# Side-chain replacements in a thioredoxin minibinder

The target is thioredoxin: MVKHINQDEFEKEVLNEEGVVVVDFFATWCGPCKMLAPVLDEVQDEMKNVKIVKIDIDENSDKAYEYGVKNIPTIKIFKNGEEITTNVGFVPKNLLKEMIEKTL

The starting binder is: EYIKITAFVEEDDEMNLEVEELGDGLIEIEVEGIGGFRMLTKASYVRSATIIKEKDRAKLVLTIERNGITIDAPRKKAERFFDRLVELMEKYQ

The predicted pose of the binder on its target:
Amino acid sequence: MVKHINQDEFEKEVLNEEGVVVVDFFATWCGPCKMLAPVLDEVQDEMKNVKIVKIDIDENSDKAYEYGVKNIPTIKIFKNGEEITTNVGFVPKNLLKEMIEKTL
Amino acid sequence: EYIKITAFVEEDDEMNLEVEELGDGLIEIEVEGIGGFRMLTKASYVRSATIIKEKDRAKLVLTIERNGITIDAPRKKAERFFDRLVELMEKYQ
Repeated sequence: MVKHINQDEFEKEVLNEEGVVVVDFFATWCGPCKMLAPVLDEVQDEMKNVKIVKIDIDENSDKAYEYGVKNIPTIKIFKNGEEITTNVGFVPKNLLKEMIEKTL
Repeated sequence: EYIKITAFVEEDDEMNLEVEELGDGLIEIEVEGIGGFRMLTKASYVRSATIIKEKDRAKLVLTIERNGITIDAPRKKAERFFDRLVELMEKYQ
């Protein structure tokens, strides 16, 4: 299962992580976010060269605000701490894998 | 059927990569360049929007109903387009 992080862990788990980190900004009330959760689990199982984490925007509103997250789900991909990809909306597994592969 | 559209926007400052709100949730997307196109659709029909940033360029990947759209463009134009499109998606979601 994809790891949940809080805003205090963001620097360590995302910004200071070498390589590719995929961050899912979500909320528990969000239907499309619930549909995306199993997609993230499958991708993490199939791709060992990427770190995938989730952050709940209701519990971590300061971090969501800092990154301008206004729509959920929002996926941001960081490479060596640099934000390089943002996806707004639900994304199926094949497209998510393509997005990640383009950042590697 | 799934329709794939691929476009490449050159570095020319005059090349348009824009989305305009036409009212009542209707938007027009204009992409000039190789494989360029103009599309009339609704903001609510945009299922997802992705921007992948490189140093001088970016790729936009859009899913609008049954259309898969990939646009390679100068980074700043792509960022402005992406920001505007997401704003419209939020407004009409």

All structures and binding outcomes here are computed predictions, and none has been checked by experiment.

## Strand 5 and the loop before it

The p.Tyr45His mutant is predicted to leave the binder about as able to bind the target as the reference, meaning the best design so far, here the starting sequence. Binder position 45 lies in a loop, where neither ring makes lasting contact with the target, which may explain the indifference. Tyr45 stays.

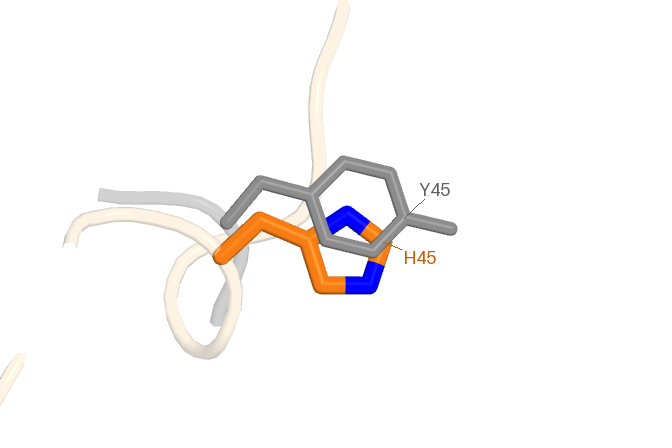
Close-up of p.Tyr45His, with the old side chain gray and the new one orange; target residues, otherwise blue, are too distant to be drawn. Dashes in these pictures mark polar contacts in a single prediction; the text counts only contacts that most of the models share.

After p.Ile51Leu/p.Phe82Tyr, the binder is expected to hold the target far more loosely than the reference does. Binder Ile51, in strand 5, forms a backbone hydrogen bond with target Thr86 and rests against it, while Phe82 reaches the same threonine from binder helix 1. The mutant cannot be placed reliably on the target. Moving a branch point and adding a hydroxyl could each disturb this shared packing.

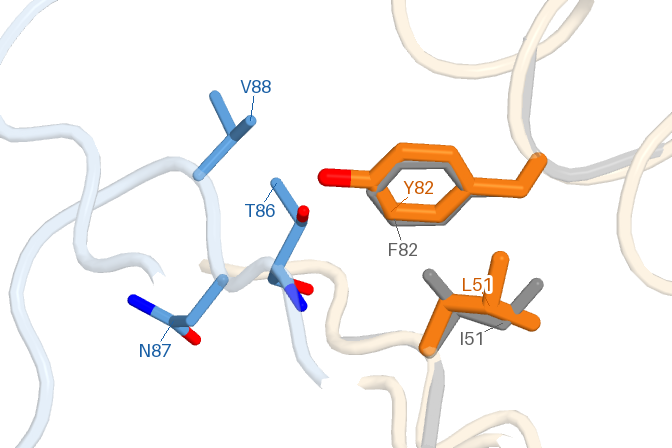
The p.Ile51Leu/p.Phe82Tyr mutant laid onto the reference pose, with target Thr86, Asn87 and Val88.

The p.Ile52Phe/p.Lys53Pro mutant is predicted to show much weaker binding than the reference. In binder strand 5, Ile52 only grazes target Ile84, Thr85 and Lys102, while Lys53 pairs its backbone with that of target Ile84. No dependable bound structure emerges for the mutant. Proline lacks an amide hydrogen and fits strands poorly, so it plausibly breaks the pairing, although the bulkier phenylalanine may contribute.

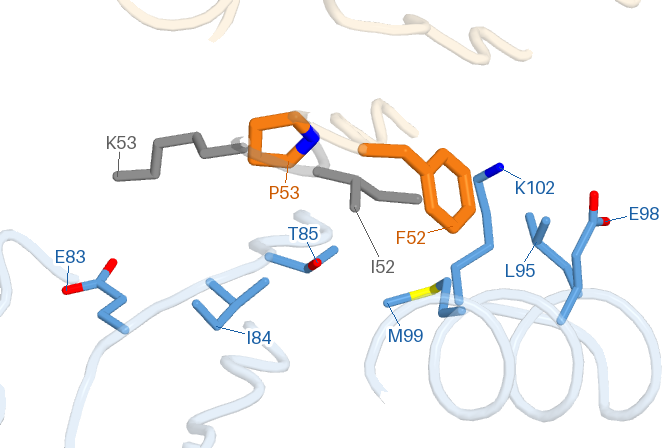
Close-up of p.Ile52Phe/p.Lys53Pro, with target residues including Ile84, Thr85 and Lys102.

## Helix 1 alongside strand 5

When introduced into this binder, p.Phe82Glu/p.Glu90Lys severely impairs predicted binding. In the reference, these helix residues lie against target Thr86 and Lys70, respectively; the mutant's contacts are uncertain. A carboxylate is a poor substitute for an aromatic packing surface, and a lysine at binder position 90 would bring like charge near target Lys70. Either could account for the loss.

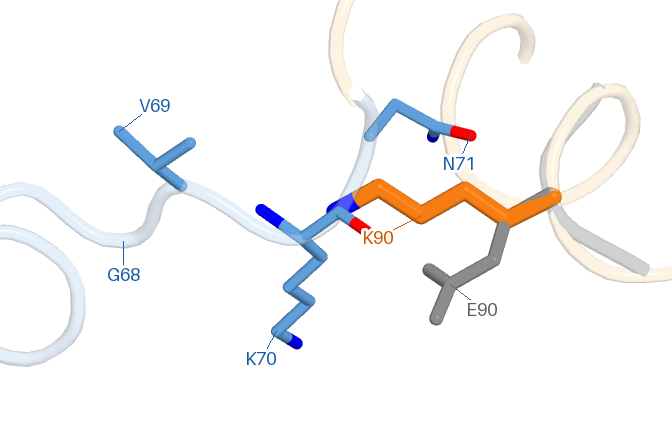
The p.Glu90Lys replacement, with the mutant laid onto the reference pose beside target Gly68, Val69, Lys70 and Asn71.

After p.Thr50His, the binder is expected to bind far more loosely. Binder Thr50, in strand 5, hydrogen-bonds to target Asn87 and nestles against both Asn87 and Met99. The histidine mutant has no trustworthy placement, but this single replacement ties the loss to one position. Threonine offers a hydroxyl and a methyl in little space, and an imidazole ring is probably too large to serve instead.

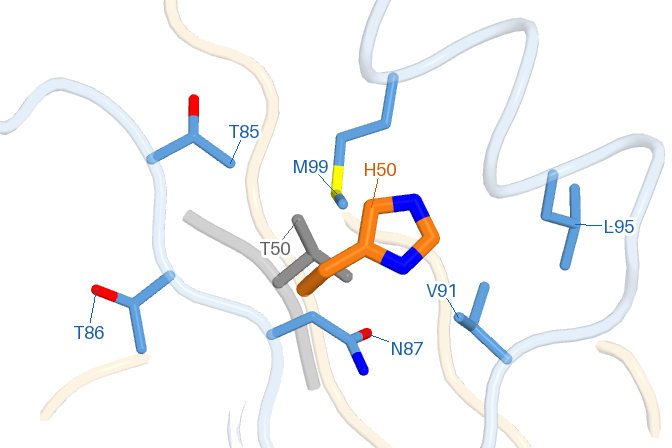
Close-up of p.Thr50His, with target residues including Asn87, Leu95 and Met99.

Relative to the reference, p.Arg47Trp/p.Glu90Gln makes the modelled interaction weaker. Binder Arg47, in strand 5, skims target Val88, Gly89 and Phe90, while binder Glu90 meets target Lys70. How the mutant sits is unresolved. Tryptophan may be too bulky for its site, or glutamine may suit the helix contact less well; the pair does not separate these possibilities.

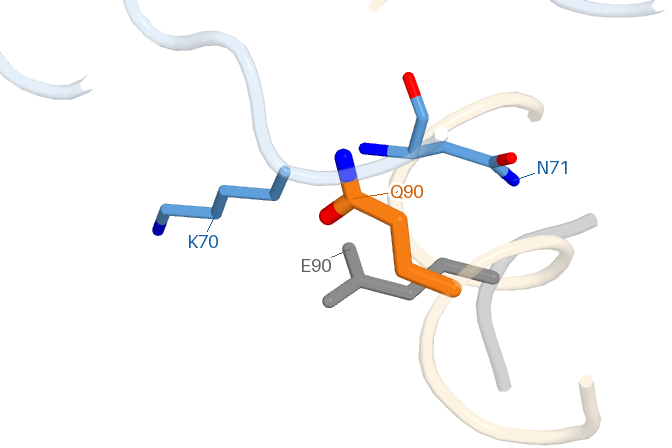
Close-up of p.Glu90Gln beside target Lys70 and Asn71.

The p.Lys53His/p.Thr63Ser mutant is predicted to be less able to bind the target. Binder Lys53 makes the backbone bond to target Ile84, whereas Thr63, in binder strand 6, has no persistent target contact. The mutant's binding geometry is unclear. Histidine can in principle make the same backbone bond, so the contacts do not explain the decline.

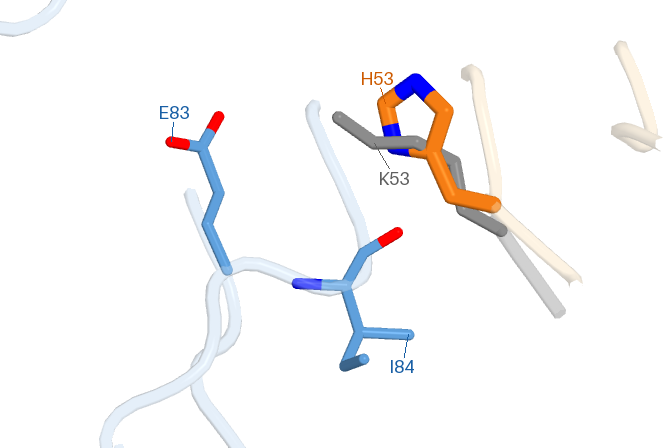
Close-up of p.Lys53His beside target Glu83 and Ile84.

After p.Ala49Ser/p.Ile51Val, the binder's computed hold on the target is looser than that of the reference. Binder Ala49 and Ile51 pair through their backbones with target Val88 and Thr86, and the mutant yields no reliable complex to compare. Serine adds polarity and valine removes a carbon, so either might loosen the packing around these hydrogen bonds.

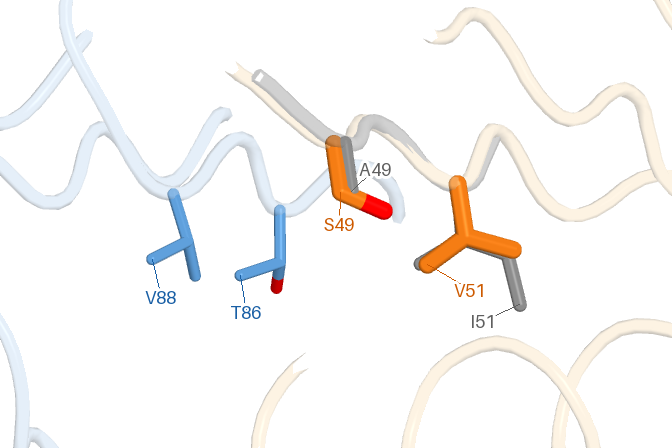
Close-up of p.Ala49Ser/p.Ile51Val with target Thr86 and Val88.

The p.Ile52Ser/p.Val86Tyr mutant is expected to show weaker binding than the reference. Binder Ile52 touches the target only lightly, while Val86, in binder helix 1, sits against target Val88. The new contacts cannot be assigned. Tyrosine may crowd the meeting of two small hydrophobic side chains, and serine gives up both the nonpolar surface and the strand preference of isoleucine.

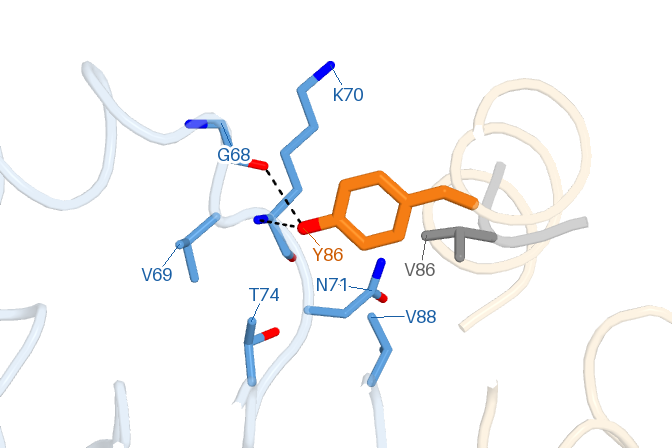
Close-up of p.Val86Tyr, with target residues including Lys70, Thr74 and Val88.

## Strands 5 and 6

Introducing p.Arg47Val/p.Val61Ile greatly improves predicted binding. Binder Val47 brushes target Val88, Gly89 and Phe90, just as arginine does. In binder strand 6, Val61 has no stable target contact, but the longer Ile61 reaches target Leu95. This added hydrophobic contact is an appealing explanation, though the β-branched valine at position 47 may also steady strand 5. Neither is tested alone, and both pass into the new reference.

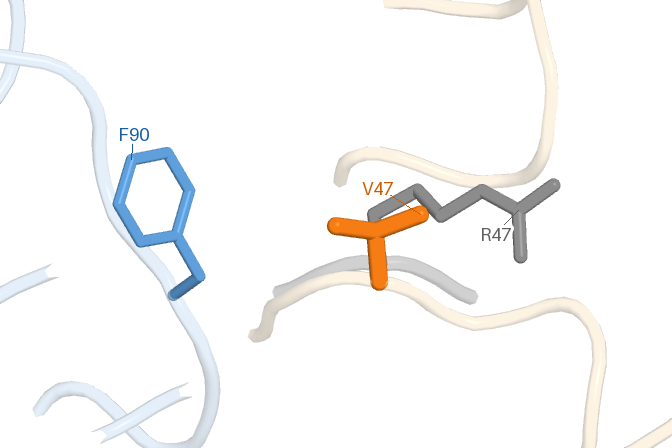
Close-up of p.Arg47Val beside target Phe90.

After p.Gly36Glu/p.Ile51Leu, the binder is predicted to bind much more loosely than this new reference. Binder Gly36 is a loop residue without a regular target partner, while Ile51 bonds to and leans on target Thr86. The mutant finds no convincing bound arrangement. Leu51 also appears in the unfavorable p.Ile51Leu/p.Phe82Tyr pair, which casts suspicion on it, but losing a flexible glycine could matter too.

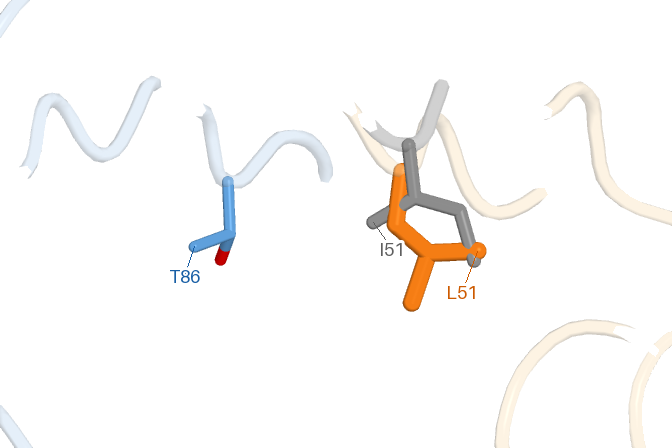
The p.Ile51Leu replacement of p.Gly36Glu/p.Ile51Leu, beside target Thr86.

Relative to the reference, p.Lys59Ile makes the computed interaction stronger. Binder Lys59, in strand 6, makes no sustained target contact, whereas Ile59 just reaches target Lys102. So light a touch may not be the whole reason: the replacement also removes a positive charge near that lysine and supplies a residue well suited to a strand. Ile59 joins Val47 and Ile61 in the reference.

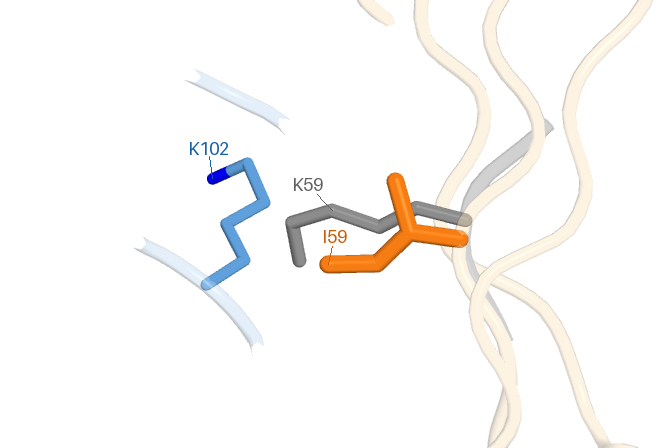
Close-up of p.Lys59Ile beside target Lys102.

## The middle of strand 5

The p.Ala49Lys/p.Ile51Gln mutant is predicted to leave the binder far less able to bind the target. In the reference, these positions make the backbone bonds to target Val88 and Thr86; the mutant's position on the target is undetermined. Long polar side chains may be hard to accommodate where the strands meet, since even a backbone contact needs the neighboring side chains to fit.

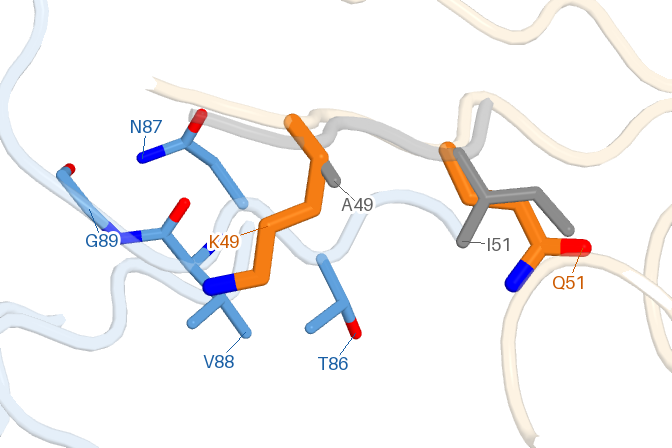
The p.Ala49Lys/p.Ile51Gln mutant laid onto the reference pose, with target Thr86, Asn87, Val88 and Gly89.

When introduced alone, p.Ile51Leu sharply impairs modelled binding. Binder Leu51 keeps the backbone bond to target Thr86, but elsewhere binder Glu90 loses its contact with target Lys70. Leucine and isoleucine are isomers, so shape is the likely issue. Isoleucine's branch next to the backbone may support the strand and its fit with the helix, although branching need not be sufficient, given the decline with the Val51 pair.

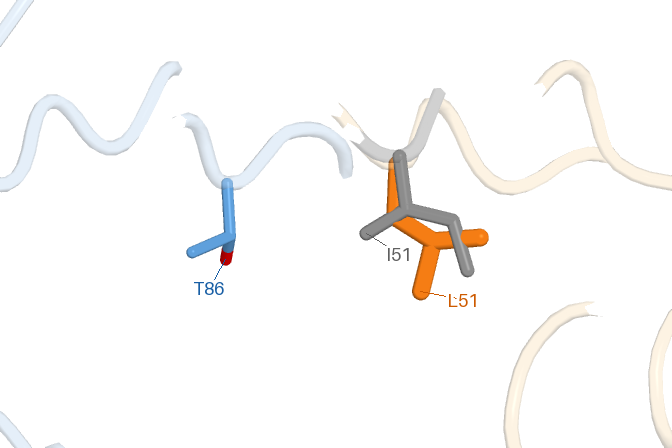
Close-up of p.Ile51Leu beside target Thr86.

After p.Gly36Lys/p.Ile51Leu, the binder is expected to bind more loosely than the reference. Binder Leu51 again preserves the backbone bond to target Thr86, and loop position 36 has no settled target contact as either glycine or lysine. The loss is smaller than with Leu51 alone, suggesting some compensation by Lys36 that the contacts do not explain. Neither replacement is kept.

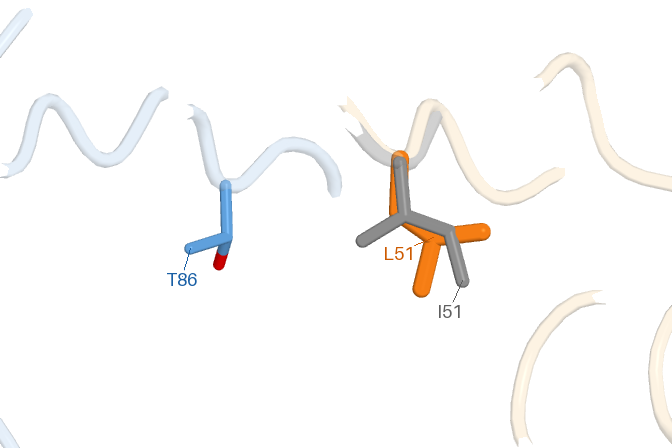
The p.Ile51Leu replacement of p.Gly36Lys/p.Ile51Leu, beside target Thr86.

## Helix 1 and the loop after strand 5

Relative to the reference, p.Glu54Lys/p.Glu90Leu makes the predicted interaction stronger. In the binder loop, Glu54 has no consistent partner on the target, but Lys54 donates a hydrogen bond to the backbone of target Lys102. In the helix, Leu90 lies against target Lys70 and Asn71, as Glu90 does in the current reference, and may suit the hydrocarbon stem of that lysine. The gain cannot be assigned to either replacement alone, and both are kept.

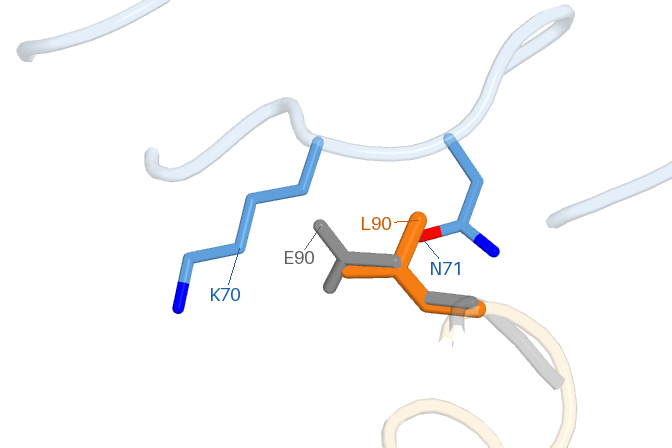
Close-up of p.Glu90Leu beside target Lys70 and Asn71.

## The whole interface

The best design in the series carries p.Arg47Val/p.Glu54Lys/p.Lys59Ile/p.Val61Ile/p.Glu90Leu. Its interface is modelled with confidence, and its predicted binding is far better than that of the starting binder.

Its sequence is: EYIKITAFVEEDDEMNLEVEELGDGLIEIEVEGIGGFRMLTKASYVVSATIIKKKDRAILILTIERNGITIDAPRKKAERFFDRLVELMLKYQ

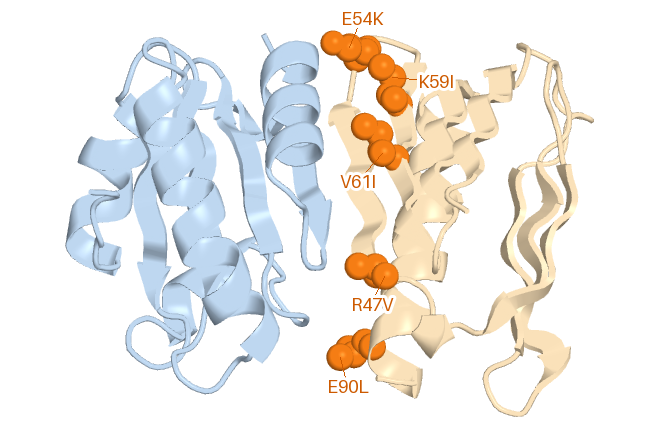
The final complex, with the target pale blue, the binder pale orange and side chains that differ from the start as orange spheres.

The predictions favor a binder that pairs a strand with thioredoxin, with the backbones of binder Ala49, Ile51 and Lys53 bonded to target Val88, Thr86 and Ile84. Single replacements give the clearest support for a compact threonine at binder position 50, facing target Asn87 and Met99, and for isoleucine at position 51. The best design also retains a small alanine at 49, Ser48 against target Gly89, and Ile52, which now fits against target Thr85 and Lys102.

Around this strand, the favored side chains are mostly hydrophobic. Binder Ile61 meets target Leu95, Ile59 replaces a positive charge near target Lys102, and Val47 extends the run of β-branched residues. From the binder helix, Phe82 covers target Thr86, Val86 meets target Val88, and Leu90 lies against target Lys70 and Asn71. Binder Lys54 adds a hydrogen bond to the target backbone. The support for Val47, Ile61, Lys54 and Leu90 comes only from paired replacements.

The predictions argue most directly against histidine at binder position 50 and leucine at 51. With less certainty, because these changes come in pairs, they also disfavor proline in the pairing strand, polar residues at 49, 51 or 52, large aromatic rings at 47, 52 or 86, a more polar substitute for Phe82, and a positive charge facing target Lys70.